Engineering a nanobody against a redoxin domain

The starting design is a 123-residue nanobody set against the helices and loops of a redoxin domain-containing protein from Alphaproteobacteria. All structures and effects on binding described here come from a prediction model, not from experiment.

Target sequence: MKNTPALSELLDECRDSTPEWTPVYDAFVAKLRRGAVAENAPKVGERFLDFAIPDALGRYRSLTELVSDGPIVLSFNRGGWCPFCHGELSAWGERVDALAAAGGRFVTITGEVGGRAERLRDLIGPDASILCDIDHGLALSVGLAFHCDADLQQRYRACGLDLADIYGGPGWILPVPATFVIDREQTVRFAFADPDFRVRAEPDDVIAVVAGLG

Starting nanobody: EVQLLESGGGEVQPGGSLRLSCAASGFTFSDYIMSWYRQAPGKQREWVSTIALDGLPMYAESVKGRFTISRDNAKNTLYLQMSSLRAEDTAVYYCARRPPFNSGGGSPLKLVWGQGTLVTVKP

This is the structural model for those sequences.
């Protein structure tokens, strides 16, 4: 039996490897909490907002279609450029077969453009369902998106990271990363949306929720 | 092959100064954020200082005001100027190259380490 470490352990290692960023990120997260960012994100028991957005190959996909064959795990992420999202998506890539055995399917959403969304297949696997959130419109509609302040923008640019180029928009908008389980009736059965982007739902806990639906 | 070669360590009296250097090769130095770490005997390796691409320095609280990080991109060299040295600064000092944010499907969290240079501050 293979012993796979918990995602939280890997993300703690990521955080600890960049200690110069901890005070910056802690201050930023505190600002998001004071602003109640993501407090109105979908909750367990609510109907998830209907949508139709393109996948990474340009084909429009609707929520109704996505849940037609069973529950989905719907994952909002910042993109492959983010080390924490990179780790999360890799962890899901190791577990897509277990999720399928539980009756679910993994669907991820990124605002990345320029072929970057399709590259997420390197992390998740060749059959990944990858949706493109144009200008973060869906993330905004479900209460997950926020504008990056000037200090964060400056620090990201100093590291060679230009989110306007990555997302194709001038607004420097990011989503709060989030994980939902949405059943065939479009009801939210699991919800994780913490303004602290360094923490994520454990995929194994999410898969247990999906398994409980069958 | 990526290489980081530290130098400038040695023995020094308390209150003294040393300048550490790290010669880098095998990659485009100016594209990477660079850091210094240290490891005292019997302790975990700890972060000391980081310098961003544009030269913005960051320091651990324990060395702030005493150490100065700098880089010379034309010479592919990272520096650490240490002053007001104390016995607790005794450690092996390591140069580290940080992974870029926009690296592809590899592990973005792996640092590349030098072999280290020993600094001993006499009690």
């Amino acid at each position: 039996m293979k012993n796979t470490p918990a995602l939280s352990e890997l993300l703690d290692e990521c955080r600890d490897s960049t200690p110069e960023w901890t005070p910056v990120y802690d201050a930023f997260v505190a600002k998001l909490r004071r602003g109640a960012v993501a407090e109105n994100a979908p909750k367990v028991g609510e109907r998830f907002l209907d949508f139709a957005i393109p996948d990474a190959l340009g084909r429009y996909r609707s929520l109704t279609e996505l849940v037609s064959d069973g529950p989905i795990v719907l994952s909002f992420n910042r993109g492959g450029w983010c080390p924490f999202c990179h780790g999360e998506l890799s962890a899901w890539g190791e577990r897509v077969d277990a999720l399928a055995a539980a009756g679910g399917r993994f669907v991820t959403i990124t605002g990345e453009v320029g072929g970057r969304a399709e590259r997420l297949r390197d992390l998740i696997g060749p059959d990944a369902s990858i949706l493109c959130d144009i200008d973060h419109g869906l993330a905004l509609s479900v209460g997950l998106a926020f504008h990056c302040d000037a200090d964060l923008q400056q620090r990201y640019r100093a590291c060679g990271l230009d989110l306007a180029d990555i997302y194709g928009g001038p607004g420097w908008i990011l989503p709060v990363p989030a994980t939902f389980v949405i059943d065939r009736e479009q009801t939210v059965r699991f919800a994780f949306a913490d303004p602290d982007f360094r923490v994520r739902a454990e995929p194994d806990d999410v898969i247990a929720v999906v398994a409980g639906l069958g | 092959e990526v290489q980081l070669l530290e130098s400038g360590g040695g023995e020094v009296q308390p209150g003294g100064s040393l300048r550490l250097s790290c010669a880098a090769s095998g990659f485009t130095f100016s594209d990477y954020i660079m850091s210094w770490y240290r490891q005292a005997p019997g302790k975990q390796r700890e972060w000391v200082s980081t310098i961003a691409l544009d030269g913005l320095p960051m320091y651990a609280e324990s060395v702030k005001g005493r150490f100065t990080i700098s880089r010379d991109n034309a010479k592919n060299t990272l520096y650490l100027q240490m002053s007001s040295l104390r016995a607790e600064d005794t450690a092996v000092y390591y140069c580290a190259r940080r992974p870029p944010f926009n690296s592809g499907g590899g592990s973005p969290l792996k640092l590349v380490w030098g072999q280290g240079t020993l600094v001993t501050v006499k009690p």

Numbering is sequential along each chain and follows no antibody scheme. The binder's framework residues Y37 and W47 meet target S17, P19 and E20. Around E20 also gather T50 and M58 of CDR2 and R98 of CDR3, which forms a salt bridge with it. Binder I33, L53 and D54 cover target A158 and C159. In CDR3, F101 lies among target W21, P83, C159 and L161, while P108 and L109 rest on P83 and C14 respectively.

In trial 1, T50Y/M58N/S107Y makes the predicted interaction weaker than that of the starting design, the current lead. The CDR2 mutations replace T50, which hydrogen-bonds to target E20, and M58, which lies against it; S107 in CDR3 has no stable contact. The variant cannot be placed reliably, so the cause remains open.

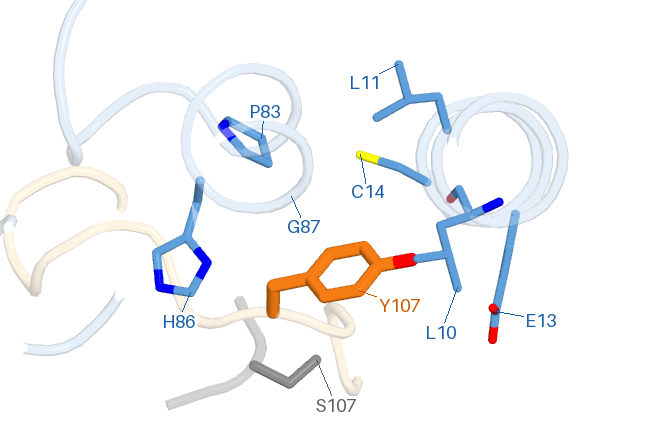
S107Y near target C14, P83 and H86, with the old side chain gray, the new one orange and target residues blue. Each close-up shows one of several predicted models, with close polar atoms joined by dashes; the text goes by what most predictions agree on, which may be fewer bonds.

Trial 2 brings T50H/M58N/F101V, and predicted binding deteriorates. Besides altering the same neighbors of target E20, it shrinks the ring beside W21 to a small branched group. No dependable pose emerges to separate these effects.

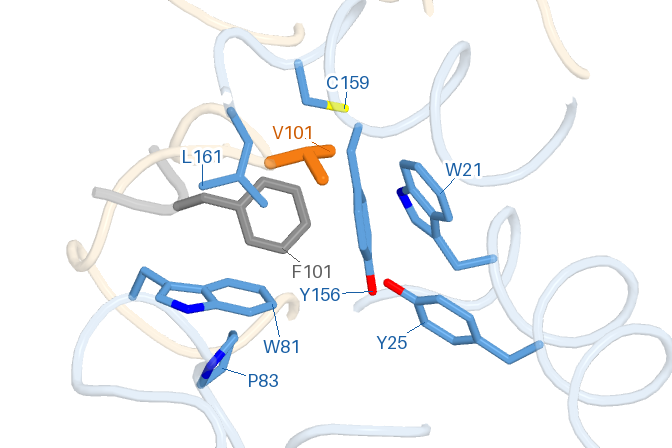
F101V, overlaid on the earlier pose, among target W21, P83, C159 and L161.

F101H, in trial 3, is worth a look because it impairs predicted binding by itself. Its pose is uncertain, but a smaller, more polar ring probably suits the nonpolar patch around target W21 and L161 less well.

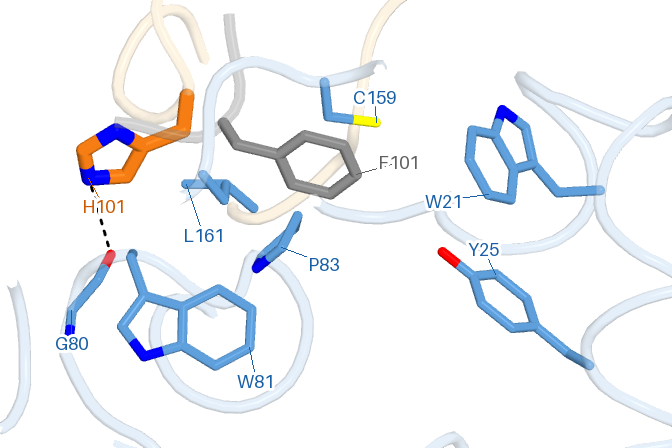
F101H beside target W21, P83, C159 and L161.

In trial 4, the binder bearing M58F is predicted to stick far better than the current lead. Like methionine, the phenylalanine lies against target E20. Elsewhere, binder L56 gains target R155 and A158, and F101 reaches Y156, although Y37 loses its hydrogen bond to the S17 backbone. The rigid ring may seat CDR2 more snugly. M58F is carried forward.

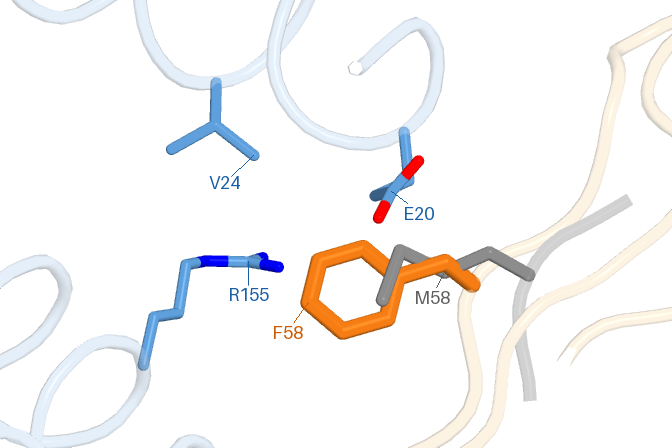
M58F with target E20, V24 and R155.

In trial 5, T50R/N102M/L109Q makes the predicted interaction much weaker, with no reliable pose. In the lead, T50 adjoins target E20, N102 grazes W81, and L109 covers C14 and S17. Arginine may be too bulky beside E20 despite its complementary charge, and glutamine may give up useful nonpolar contact.

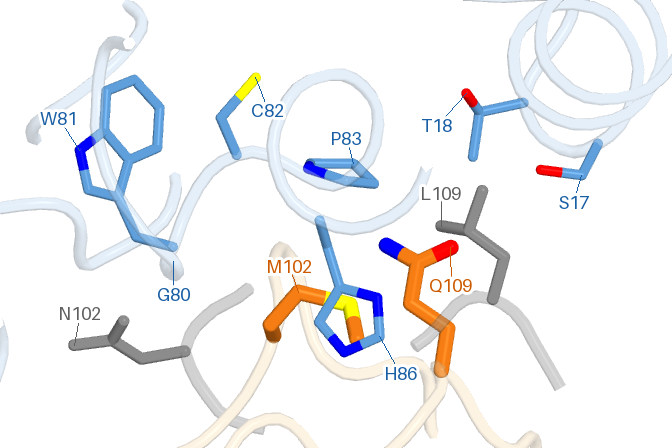
N102M and L109Q with target S17, T18, W81 and P83.

With A52L/G104Y/L109R in trial 6, computed binding deteriorates sharply. In CDR2, L52 keeps alanine's contact with target A158. In CDR3, Y104 reaches target G80, R116 and R119 and hydrogen-bonds to E112, where glycine had no steady partner. However, R109 lets go of target C14 and S17, and L56 leaves A158. New contacts in one place do not guarantee a better interface overall.

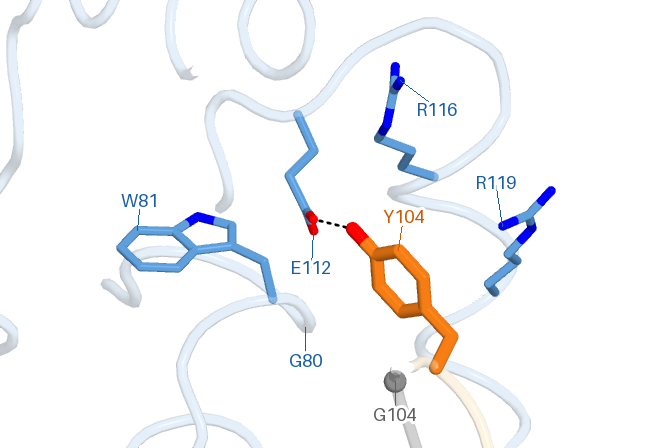
G104Y among target G80, E112, R116 and R119.

Trial 7, F101V/G104R/G105Y, deserves attention because it greatly impairs predicted binding. It removes the ring beside target W21 and Y156 and replaces two CDR3 glycines that make little contact. Lost packing or lost flexibility could be responsible, but the pose is too uncertain to tell.

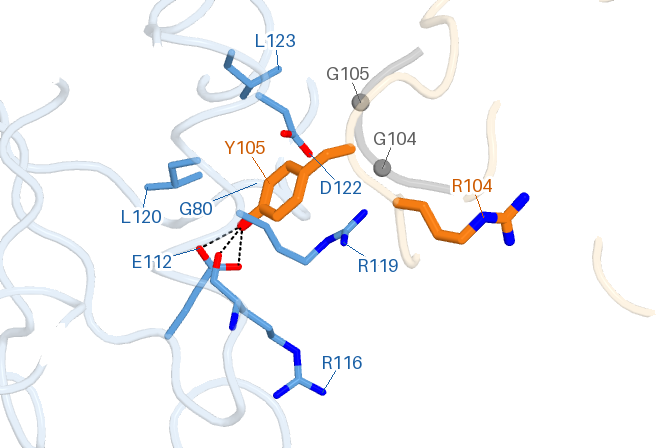
G104R and G105Y near target G80, R116, R119 and D122.

The binder bearing T50K/L56E/F58V, in trial 8, is expected to hold far less well than the current lead. It introduces charges where T50 meets target E20 and L56 meets R155 and A158, and it removes the F58 ring. The charges look complementary, yet the model finds no convincing placement.

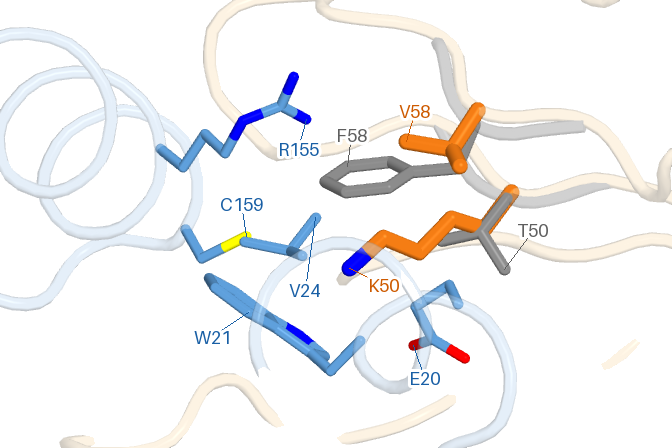
T50K and F58V, overlaid on the earlier pose, near target E20, V24 and R155.

In trial 9, S103D/G104F/P108I makes the predicted interaction far stronger. CDR3 positions 103 and 104 previously lacked stable contacts. Now D103 forms salt bridges with target R116 and R119 and a backbone hydrogen bond with W81, while F104 spreads over G80, H86, R119, D122 and L123. I108 retains proline's contact with P83. Binder F101 and G105 also gain backbone hydrogen bonds to target C159 and G80 respectively. Matched charge and added packing plausibly anchor the loop, though no single mutation can be credited. All three join the current lead.

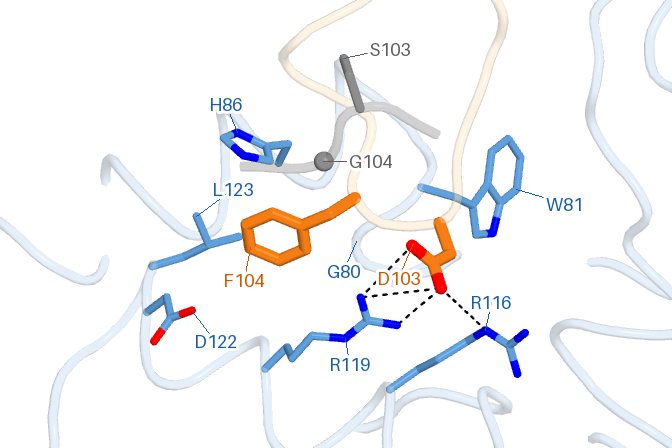
S103D and G104F with target W81, H86, R116 and R119.

Trial 10 introduces D54P/F104W/G105P, and predicted binding falls steeply, leaving no trustworthy pose. In the lead, D54 touches target A158, F104 lies by H86 and L123, and G105 bonds to the G80 backbone. Proline restricts the backbone and lacks an amide hydrogen, so it may disturb either loop; tryptophan may also be too large.

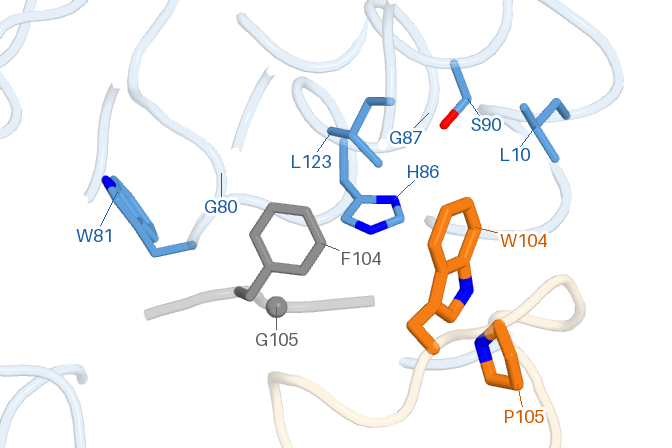
F104W and G105P, overlaid on the earlier pose, near target G80, H86 and L123.

L56F, in trial 11, is instructive because on its own it severely impairs modelled binding. Leucine contacts target Q154, R155 and A158, whereas phenylalanine misses A158, and nearby binder F58 loses R155 and C159. In this setting, the larger ring seems to unsettle CDR2.

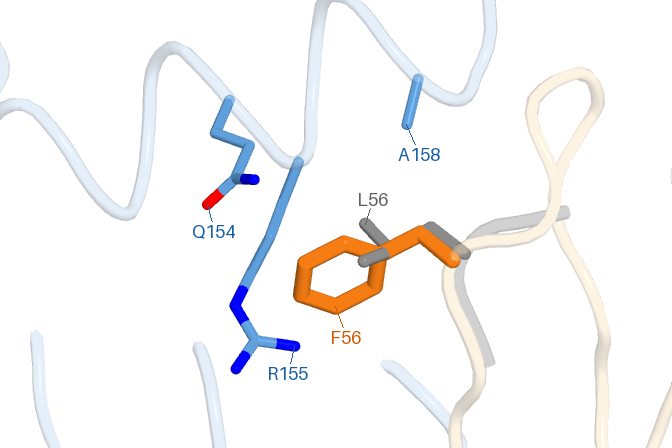
L56F beside target Q154, R155 and A158.

In trial 12, the binder bearing F58M/F104L/G106P is predicted to stick far worse than the current lead. M58 keeps target E20 but gives up V24, R155 and C159, and L104 holds none of phenylalanine's contacts. P106 presses on target H86, which glycine only brushed, but D103 loses its bond to W81 and L56 leaves Q154. Removing the rings probably costs more than proline returns.

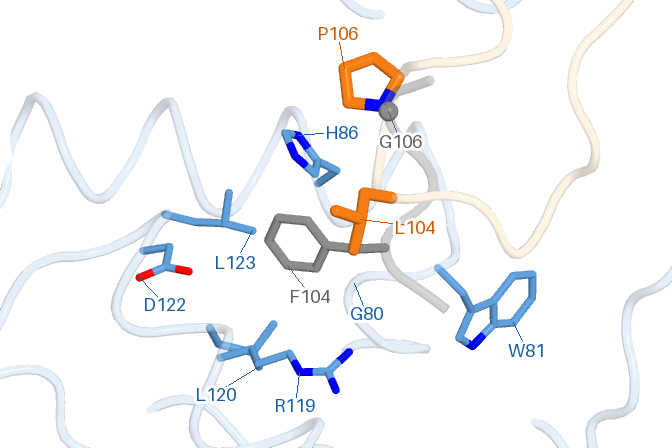
F104L and G106P near target G80, H86, R119 and L123.

In trial 13, R98K/P100W/D103L makes the computed interaction much weaker. K98 preserves arginine's bonds to target S17 and E20. W100 reaches target T18, W21 and Y25, where proline only skimmed C159 and G160. L103 rests on target W81 and P83 but cannot pair with R116 and R119. That loss, along with reduced packing by binder L56 and F58, may outweigh the gains.

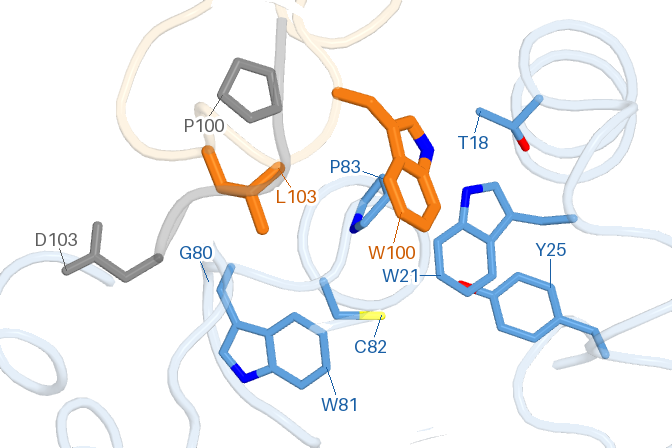
P100W and D103L near target W21, Y25, W81 and P83, with the old binder overlaid on the new pose.

With D103Y/G105I/G106Q in trial 14, predicted binding again deteriorates greatly. Y103 forfeits the salt bridges and merely grazes target W81. I105 trades the backbone bond to G80 for contact with C14, P83 and H86, and Q106 loses glycine's light touch on H86. Binder F58, F104 and L109 also shed contacts. Bulk appears a poor substitute for this loop's polar bonds.

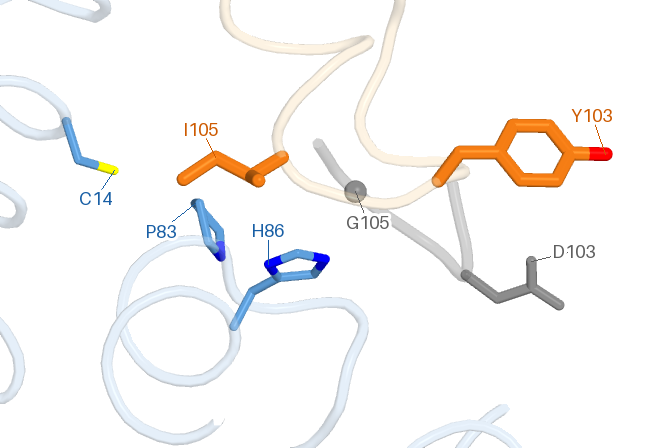
D103Y and G105I with target C14, P83 and H86, the old binder overlaid on the new pose.

Trial 15, T50Y/L53F/P100L, merits a look because it strongly impairs predicted binding. It enlarges residues lying beside target E20, A158 and C159, including L53, whose backbone bonds to that of A158. Crowding is plausible, but there is no reliable pose to confirm it.

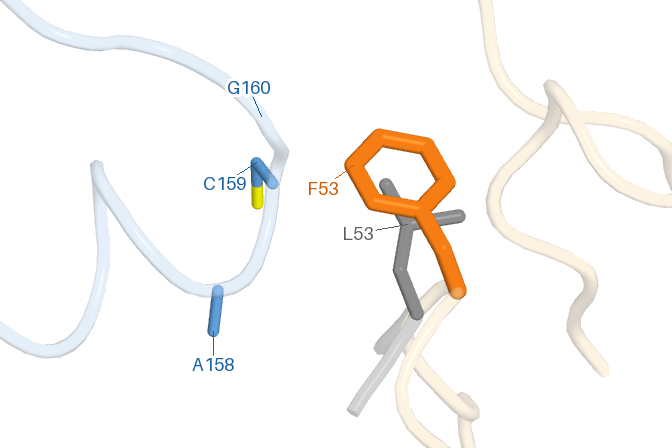
L53F beside target A158, C159 and G160.

In trial 16, the binder bearing A52G/L56F/L111K is predicted to stick better than the current lead. G52 makes less contact with target A158 than alanine did, and F56 now keeps Q154, R155 and A158, as leucine did. In CDR3, K111 hydrogen-bonds to the target S17 backbone, which leucine scarcely reached. Meanwhile, binder R98 loses T18, D103 its bond to W81, and F104 its contact with G80. Since L56F alone fared far worse, its partners evidently matter: glycine may make room for the ring, or lysine may compensate separately. All three mutations are kept.

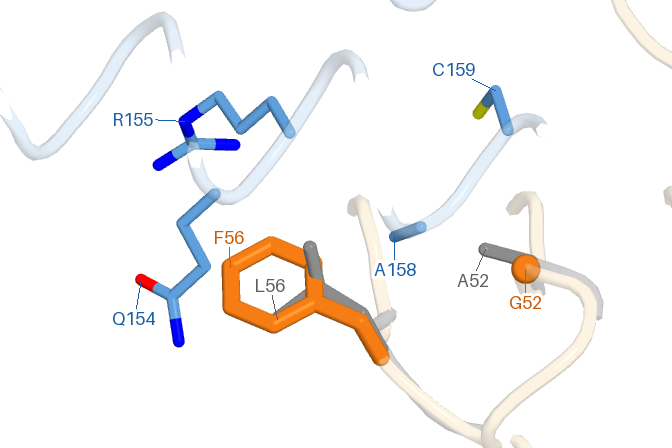
A52G and L56F with target Q154, R155, A158 and C159.

The best design overall carries A52G/L56F/M58F/S103D/G104F/P108I/L111K. Its interface is modelled with confidence, and it is predicted to bind far better than the start.

Final nanobody: EVQLLESGGGEVQPGGSLRLSCAASGFTFSDYIMSWYRQAPGKQREWVSTIGLDGFPFYAESVKGRFTISRDNAKNTLYLQMSSLRAEDTAVYYCARRPPFNDFGGSILKKVWGQGTLVTVKP

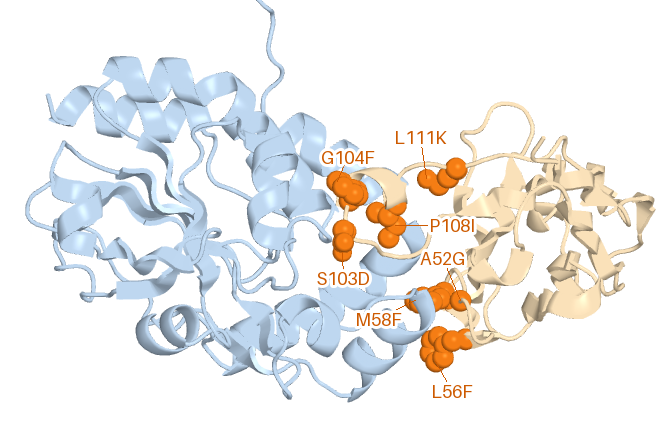
The final complex, with the target pale blue, the binder pale orange and side chains that differ from the start as orange spheres.

Against this target, the predictions favor phenylalanine at binder position 58, between target E20 and R155, and at 101, among W21, Y156 and L161; single mutations support both. Combined mutations suggest an acidic residue at 103 facing target R116 and R119, a small residue at 50 beside E20, glycine at 105 for backbone bonding to G80, and leucine at 109 over C14. Every lead also keeps the salt bridge from R98 to target E20. F104 arrives with a large gain, though it is not among the final design's firm contacts.

The predictions disfavor designs with bulky residues at 50, smaller or more polar ones at 101, polar ones at 109, or no negative charge at 103, as well as the new loop prolines tried here, although most of these were tested only in combination. Phenylalanine at 56 depends on context: it is disfavored alone and favored together with G52 and K111.